# Fitting a minibinder to a polyketide cyclase

A tyrosine on one of the target's strands lies among hydrophobic side chains, at a site bordered by arginines. The target is a polyketide cyclase from Alphaproteobacteria, and the binder is a 64-residue miniprotein. Every structure and binding verdict here comes from computation rather than experiment.

Target sequence: MFTVDHSLHLAVPLARVWRLLADVDRYRDWHPFIILKRDPDQPRKMTYTYRRRGADQFSVETEISKLDRHHIIAWRVGVRWLLEIEESFIVSKELQGTHLVHGMCCTGFLSFLLWPLFRRGLRNVLMLTDRSLAAHLKRATTIARYSQAKRGL

Starting binder: NTITIKASDAKSPNGLKKYLFVILILFTEQIRAARLYEKTKEKLKDSGISEDELIELLKEYIDQ

Predicted complex (target, then binder):
């Protein structure tokens, strides 16, 4: 089993962070690389798509493997024994906000071949994704305060 | 224009090969995009652009 992760402090209440992470259909609004879309007929299935500029999109069916409110969301893709990749977001409350742990776990026979090649690159993917999440949450806070101010203060 | 591969498609040898290949493409493309970001950030570090602005430009570039 091989893992990579990145952690980040978010100056945002846990419930707001969780609401964004749990709304998988809205990942395209903040996630720099992927689009998630929930299957309306299969409650634990999603499509995992790399967003592309002006080209054919590649998509794979993924399974939600963990979903525990205000704690963890995770999904996985692959073939058991041969190659599986599980991606997760773990949130917990901190003194002045939320602690985020974003990780990928790779298992199976092919993981021994792929992991040395991918580990550094995937850590960079995690870091950039988490920074984009933080930037999106910051903008959402600013918009909410602006709308409140306009209501005739 | 979307090529979607399901886990059920991996039951045949050709389907398995395609499924694994698409998985590899999906993660390789993310790695490539993140590397492009880091190179662009280094080239623009003296320009005064913030990281938040650069992330938004990357998202717009990918989405076009």
């Amino acid at each position: 089993m091989f893992t990579v992760d990145h952690s980040l402090h978010l100056a945002v209440p846990l419930a707001r962070v969780w609401r964004l992470l749990a709304d998988v259909d809205r990942y395209r609004d903040w996630h720099p690389f992927i689009i998630l879309k929930r299957d309306p007929d299969q409650p634990r299935k999603m499509t995992y798509t790399y967003r592309r500029r002006g080209a054919d999109q590649f998509s794979v069916e993924t399974e939600i493997s963990k979903l525990d409110r205000h704690h963890i969301i995770a999904w996985r893709v692959g073939v058991r024994w041969l190659l599986e990749i599980e991606e997760s977001f773990i949130v917990s409350k901190e003194l002045q906000g939320t602690h985020l742990v974003h990780g990928m776990c790779c298992t199976g026979f092919l993981s021994f071949l792929l992991w040395p090649l991918f580990r550094r690159g995937l850590r960079n993917v995690l870091m950039l994704t988490d920074r984009s999440l933080a930037a999106h949450l910051k903008r959402a806070t600013t918009i909410a305060r602006y709308s409140q101010a306009k209501r005739g203060l | 224009n979307t090529i979607t591969i399901k886990a059920s498609d991996a039951k045949s040898p050709n389907g398995l090969k395609k499924y694994l290949f698409v998985i590899l493409i999906l993660f390789t493309e993310q790695i490539r995009a993140a590397r492009l970001y880091e190179k662009t950030k280094e080239k623009l570090k003296d320009s005064g652009i913030s990281e938040d602005e650069l992330i938004e430009l990357l998202k717009e570039y990918i989405d076009q």

The binder's opening strand pairs with a target strand, its second helix lies along the hydrophobic surface, and its third helix meets the arginines. Each step changes the parent, meaning the best design so far.

## Step 1

What consequence do p.Lys17Ile, p.Leu20Ile and p.Tyr37Phe have for binding? Essentially none is predicted, so the parent stays.

All three lie in the binder's second helix. Position 17 has no steady contact either way, Ile20 inherits leucine's contacts with target Leu82 and Leu83, and Phe37 still meets target Leu128. The tyrosine's hydroxyl appears dispensable.

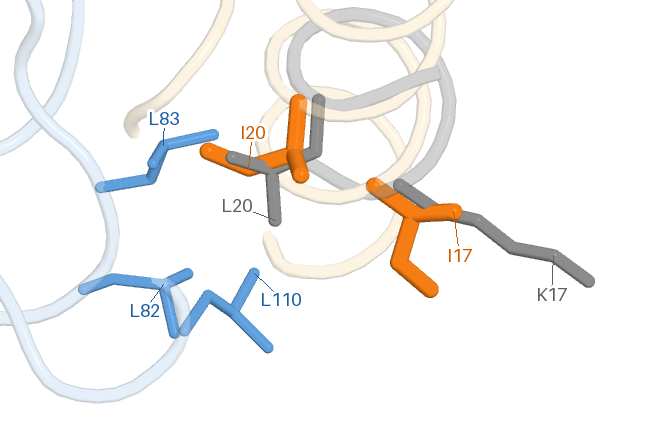
Binder changes p.Leu20Ile and p.Lys17Ile with target Leu82, Leu83 and Leu110, showing old side chains in gray, new ones in orange and target residues in blue. Only one of the repeated predictions is pictured each time, with dashes for its possible hydrogen bonds; the discussion ignores those that don't recur across predictions.

## Step 2

Would you expect p.Ala10Met, p.Ile25Pro, p.Thr28Arg and p.Gln30Asp to improve, impair or maintain binding? They likely impair it, and are dropped.

Binder Gln30 hydrogen-bonds to target Tyr48 amid Phe33, Ile34, Tyr50 and Val125; the shorter, charged aspartate keeps only Phe33. Binder Pro25 loses target Phe58 and may strain the helix. These losses plausibly outweigh the closer contacts of binder Met10 with target Val79 and binder Arg28 with target Phe118.

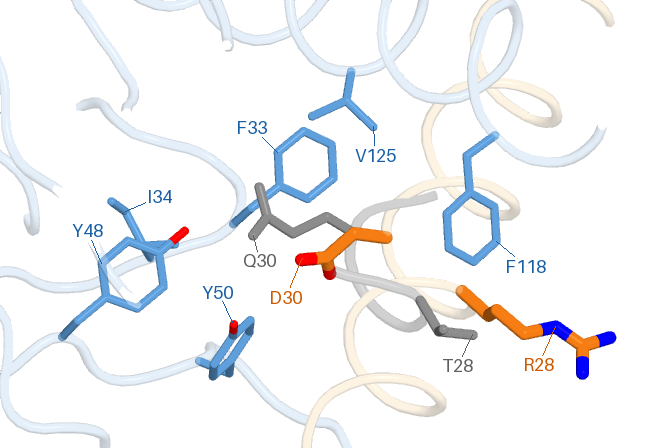
Binder changes p.Gln30Asp and p.Thr28Arg with target Phe33, Tyr48, Tyr50 and Phe118.

## Step 3

Do p.Ile3Tyr, p.Gln30Phe and p.Ala34Val cost us anything? Yes, predicted binding falls, and the parent stays.

Binder Tyr3 preserves the strand pairing, and Val34 still touches target Asn124 and Val125. Binder Phe30 fits among glutamine's old neighbours but cannot hydrogen-bond to target Tyr48. With step 2, this suggests that position 30 needs both reach and a polar tip.

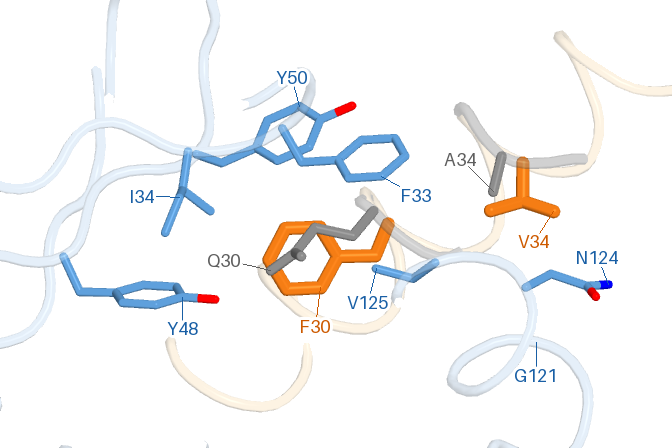
Binder changes p.Gln30Phe and p.Ala34Val with target Tyr48, Tyr50, Asn124 and Val125.

## Step 4

Is it true that p.Leu20Ile, p.Asp52Glu and p.Asp63Glu would impair recognition of the target? No, recognition is predicted to improve, and this design becomes the parent.

In the binder's third helix, both acids keep their salt bridges, Glu52 to target Lys138 and Glu63 to target Arg51. Each is a carbon longer, and now also rests against target Ala135 or Arg51, respectively. Binder Ile20 again meets target Leu82 and Leu83. Since it also appears in the neutral step 1, the glutamates are the likelier contributors, though neither is tested alone.

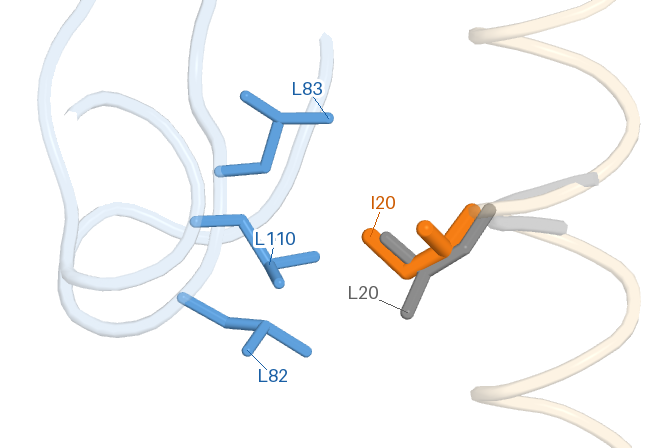
Binder change p.Leu20Ile with target Leu82, Leu83 and Leu110.

## Step 5

What do p.Lys6Arg, p.Tyr19Trp, p.Ile20Met and p.Gln30Pro do to binding? The model has it weakening, so none is kept.

Binder Tyr19 touches target Val60 and Val77 and hydrogen-bonds to the Gly78 backbone; the bulkier tryptophan loses these contacts. Binder Pro30 gives up the bond to target Tyr48 and probably distorts the helix. Binder Met20 trades target Leu83 for Leu110, while Arg6 only grazes target Glu61.

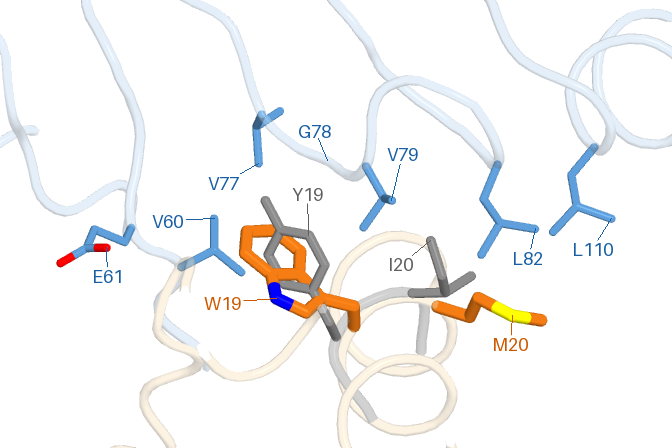
Binder changes p.Tyr19Trp and p.Ile20Met with target Val60, Val77, Gly78 and Leu82.

## Step 6

Should p.Val22Asp, p.Tyr37Ile and p.Leu58Ala improve, impair or maintain binding? Impairment is the prediction, and the parent stays.

Binder Val22 sits against target Phe58 and Val60. Aspartate loses Val60 and brings charge to a greasy surface, a probable penalty. Binder Ile37 adds target Phe33 to its Leu128 contact, while Ala58 gives up leucine's faint touch on both.

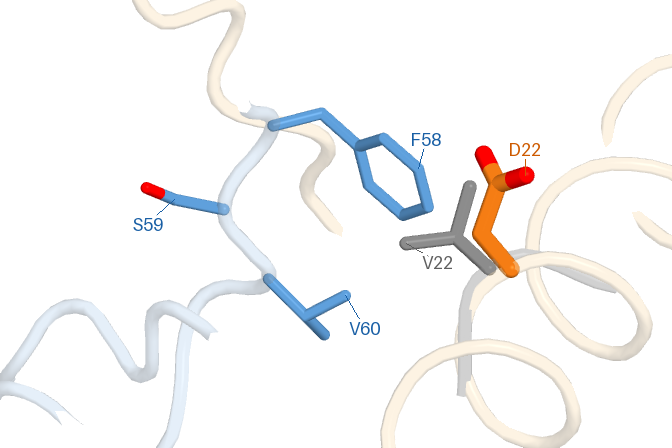
Binder change p.Val22Asp with target Phe58, Ser59 and Val60.

## Step 7

Is there a price for p.Thr2Val, p.Ile31Pro and p.Glu63Met? Yes, computed binding drops, and all are discarded.

Binder Val2 cannot make threonine's hydrogen bond to target Gln57. Binder Met63 still touches target Arg51 but has no charge for the salt bridge. Mid-helix, binder Pro31 exchanges target Phe118 for Val125 and removes a backbone hydrogen-bond donor. Any of these could contribute.

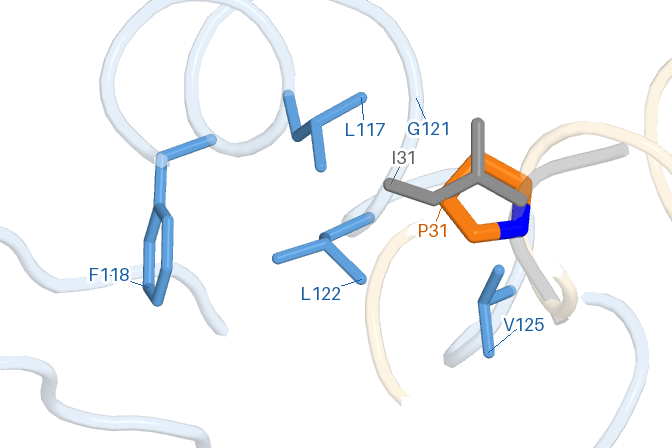
Binder change p.Ile31Pro with target Phe118, Gly121, Leu122 and Val125.

## Step 8

Would p.Ile5Leu, p.Ile20Pro, p.Ile55Val and p.Glu63Ser impair recognition? Yes, the predicted loss is large, and the parent stays.

Binder Leu5 maintains the strand pairing, but Pro20 loses target Leu83, and neighbouring binder Tyr19 loses its bond to target Gly78. The smaller binder Val55 only skims target Leu128 and Ser132, and Ser63 forfeits the salt bridge to target Arg51. Loosening two helices at once may explain the severity.

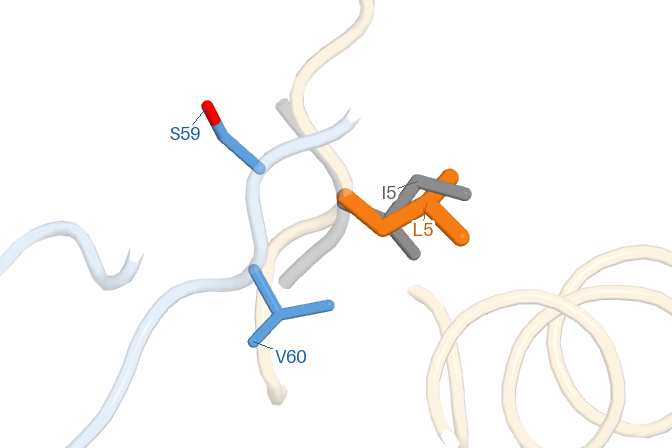
Binder change p.Ile5Leu with target Ser59 and Val60.

## Step 9

What consequence follows from p.Thr28Ile, p.Glu29Gln and p.Tyr37Phe? Predicted binding is about unchanged, so the parent stays.

Binder Ile28 firms up a marginal contact with target Phe118, without evident benefit. Binder Gln29 lies against target Tyr50 as glutamate does, suggesting that charge matters little there. Binder Phe37 again keeps target Leu128.

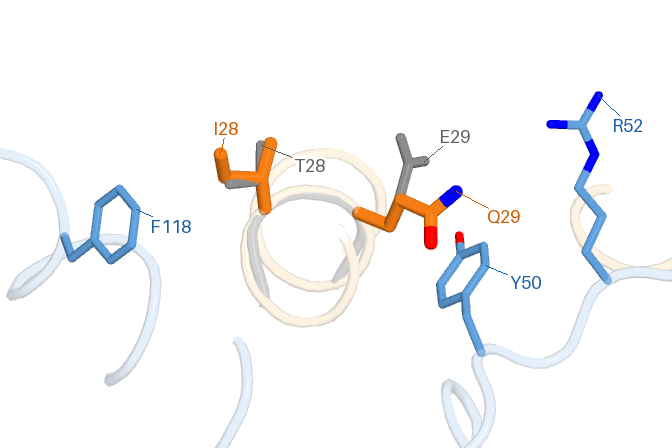
Binder changes p.Glu29Gln and p.Thr28Ile with target Tyr50, Arg52 and Phe118.

## Step 10

Are p.Ile5Tyr, p.Leu26Met and p.Glu29Met likely to improve, impair or maintain binding? They likely maintain it, and the parent is retained.

Binder Tyr5 keeps the backbone pairing and adds target Phe58. Flexible binder Met26 preserves leucine's contacts with target Tyr48, Tyr50 and Val60 while reaching Thr49 and Ser59, and binder Met29 still meets target Tyr50. These positions seem tolerant, although extra contacts bring no clear gain.

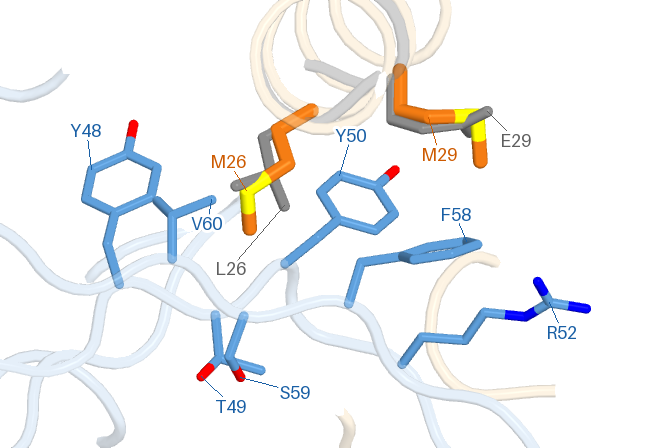
Binder changes p.Leu26Met and p.Glu29Met with target Tyr48, Tyr50 and Val60.

## Step 11

Do p.Ile23Val, p.Leu26Ala and p.Glu51Gln cost any binding? Yes, some is lost in the model, and they are dropped.

Binder Val23 scarcely reaches target Val77, which isoleucine contacts well, and Ala26 loses target Tyr48 and Val60. Given that methionine is tolerated at 26, hydrophobic bulk may be what counts. Binder Gln51 also surrenders the salt bridge to target Arg131, so the blame cannot be assigned.

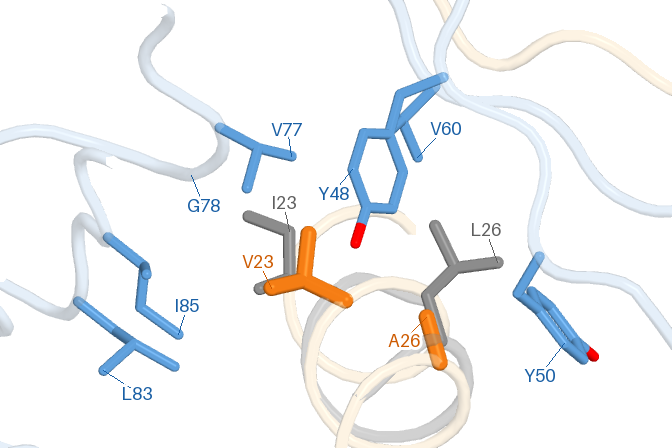
Binder changes p.Leu26Ala and p.Ile23Val with target Tyr48, Val60 and Val77.

## Step 12

Is it fair to say that p.Ile20His, p.Glu51Lys and p.Glu56Pro would impair recognition? Yes, impairment is predicted, and the parent stays.

Binder His20 gains hydrogen bonds to the backbone of target Val79 and Leu83, though nearby binder Leu24 loses target Leu83 and Phe118. Binder Lys51 replaces attraction to target Arg131 with like charge, and Pro56 abandons the salt bridge to target Arg139. The electrostatic losses plausibly outweigh the new bonds.

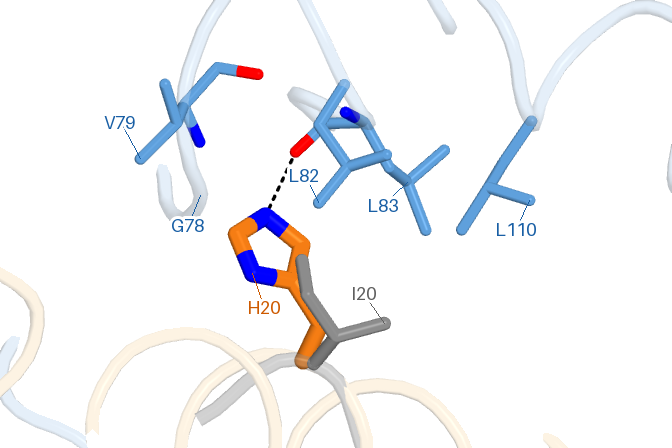
Binder change p.Ile20His with target Gly78, Val79, Leu82 and Leu83.

## Step 13

How does binding respond to p.Ile5Gln, p.Lys41Arg and p.Glu63Lys? It is predicted to weaken, so none carries forward.

Binder Lys63 faces target Arg51 with like charge instead of a salt bridge, and binder Arg41 remains a positive charge beside target Arg131. Binder Gln5 loses its backbone bonds to target Ser59 and Glu61 as the strand slackens. Other replacements at 5 keep that pairing, so the slippage may reflect the whole combination.

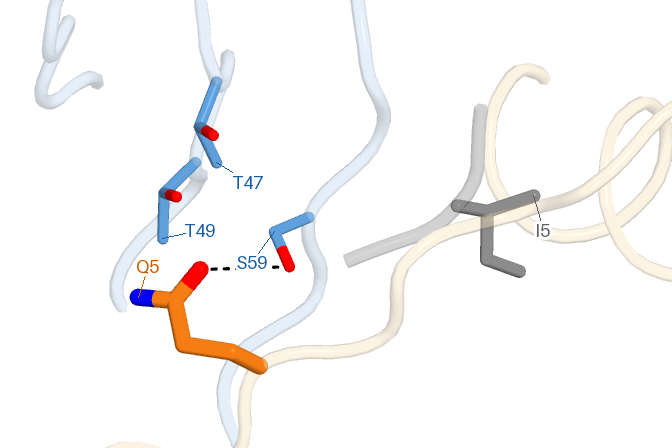
Binder change p.Ile5Gln with target Thr47, Thr49 and Ser59, the old binder laid onto the new pose.

## Step 14

Would you estimate that p.Ile25Val, p.Glu51Ser and p.Ile55Glu improve, impair or maintain binding? They likely impair it, and the parent stays.

Binder Val25 sits closer to target Phe58, but Ser51 loses target Arg131 altogether. Binder Glu55 merely brushes that arginine and gives up isoleucine's contacts with target Leu128 and Ser132. Position 55 appears to want hydrophobic bulk even beside a positive charge.

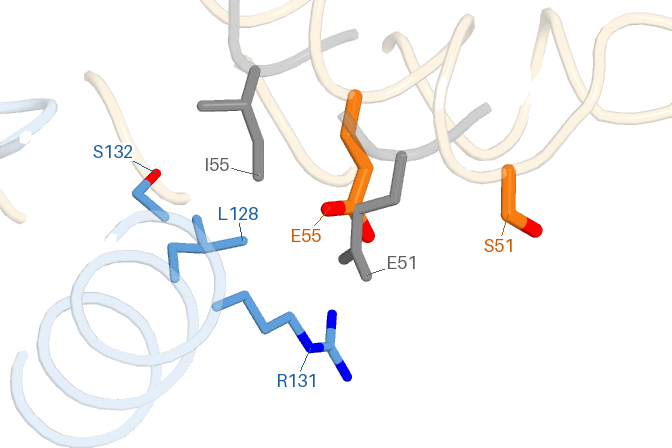
Binder changes p.Ile55Glu and p.Glu51Ser with target Leu128, Arg131 and Ser132.

## Step 15

Do p.Ile5Ser, p.Lys6Arg, p.Lys41Gly and p.Glu56Ala carry a cost? Yes, modelled binding declines, and they are set aside.

Binder Ser5 keeps the strand paired, Arg6 gains a salt bridge to target Glu61, and Gly41 removes a like charge near target Arg131. However, binder Ala56 loses the salt bridge to target Arg139, and Ile55 slips off target Leu128. Glycine may also destabilize the second helix.

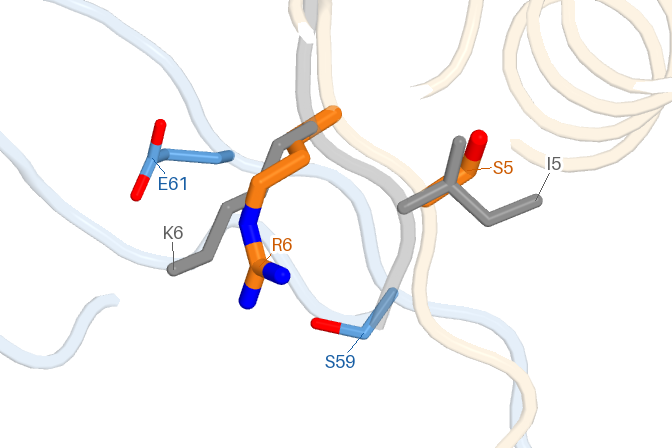
Binder changes p.Ile5Ser and p.Lys6Arg with target Ser59 and Glu61.

## Step 16

Is it true that p.Lys18Leu, p.Phe27Met, p.Glu29Gln and p.Ala34Met would impair recognition? No, predicted recognition improves, making this design the parent.

Binder Met34 extends beyond alanine's contacts, target Asn124 and Val125, to Phe33 and Leu128. Binder Met27 keeps target Tyr48 and Ile85, trading Met104 and Leu122 for Phe118. Binder Gln29 stays on target Tyr50, position 18 has no steady contact either way, and binder Glu38 gains a hydrogen bond to target Asn124. The methionines plausibly fit the hydrophobic surface better, but neither is isolated.

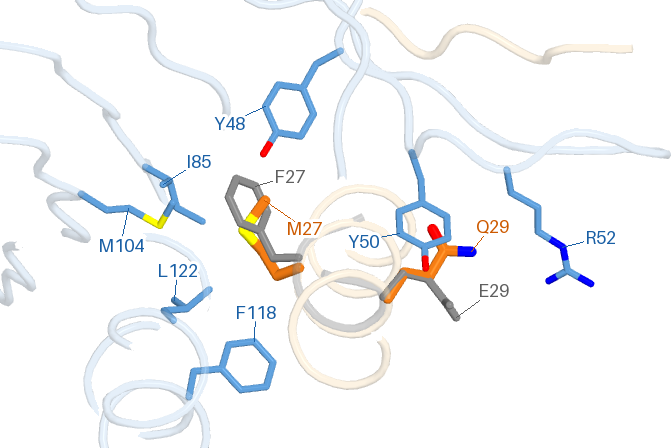
Binder changes p.Phe27Met and p.Glu29Gln with target Tyr48, Tyr50, Ile85 and Phe118.

## Step 17

What consequence do p.Ile23Arg, p.Glu38Gln, p.Glu52Tyr and p.Glu63Asp have? Predicted binding becomes much weaker, and the parent stays.

The binder can no longer be placed reliably, so only the old contacts offer clues. Binder Glu38, Glu52 and Glu63 meet target Asn124, Ala135 and Arg51, respectively, and the starting design already accommodates Asp63. The main suspect is binder Arg23, which puts a long, charged side chain where isoleucine meets target Val77.

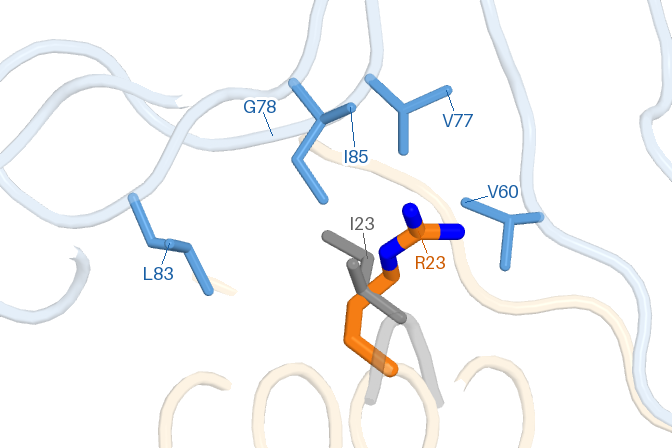
Binder change p.Ile23Arg with target Val60, Val77, Leu83 and Ile85.

## Step 18

Will p.Ile3Val, p.Tyr37Phe, p.Lys41Glu and p.Glu52Asp improve, impair or maintain binding? They are expected to impair it, and are not kept.

Binder Val3 retains the strand pairing and target Phe58, Phe37 retains target Leu128, and Glu41 removes the like charge near target Arg131 without forming a steady contact. Binder Asp52 nearly loses target Ala135, echoing step 4, but the contacts explain little of the decline.

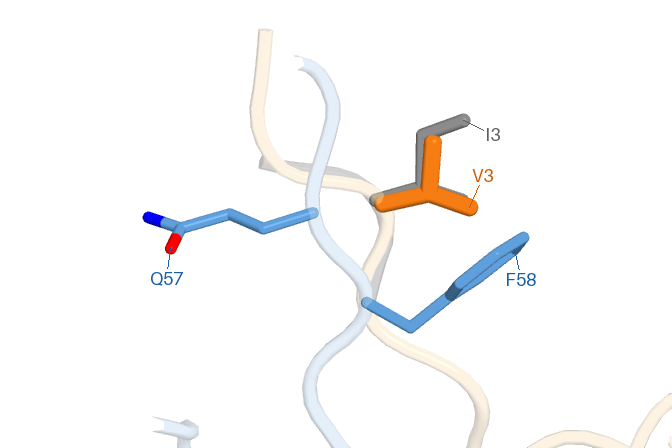
Binder change p.Ile3Val with target Gln57 and Phe58.

## What this target wants

The best design comes from step 16 and is predicted to bind better than the start, with a confidently modelled interface. It carries p.Lys18Leu, p.Leu20Ile, p.Phe27Met, p.Glu29Gln, p.Ala34Met, p.Asp52Glu and p.Asp63Glu.

Final binder: NTITIKASDAKSPNGLKLYIFVILILMTQQIRAMRLYEKTKEKLKDSGISEEELIELLKEYIEQ

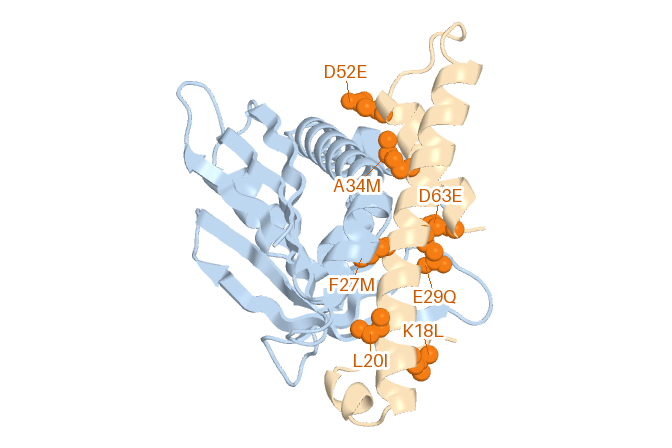
The final complex, with the target pale blue, the binder pale orange and side chains that differ from the start as orange spheres.

Because changes come in groups, preferences at single positions remain inferences. The predictions favor a binder strand whose positions 1, 3 and 5 pair with the backbone of target Gln57, Ser59 and Glu61. Along the second helix, they favor hydrophobic side chains at binder positions 20, 22, 23, 24, 26 and 31, with methionine at 27 and 34. Binder Tyr19 and Gln30 add hydrogen bonds to target Gly78 and Tyr48, while positions 29 and 37 allow some variety.

In the third helix, the predictions favor isoleucine at 55 against target Leu128, and glutamate at 51 and 63 opposite target Arg131 and Arg51. Glutamate also suits 52 and 56, although their salt bridges are absent from the final model. They disfavor helical prolines, charges on the hydrophobic face, smaller side chains at 23, 26 and 55, and lysines in place of the acids facing the target's arginines.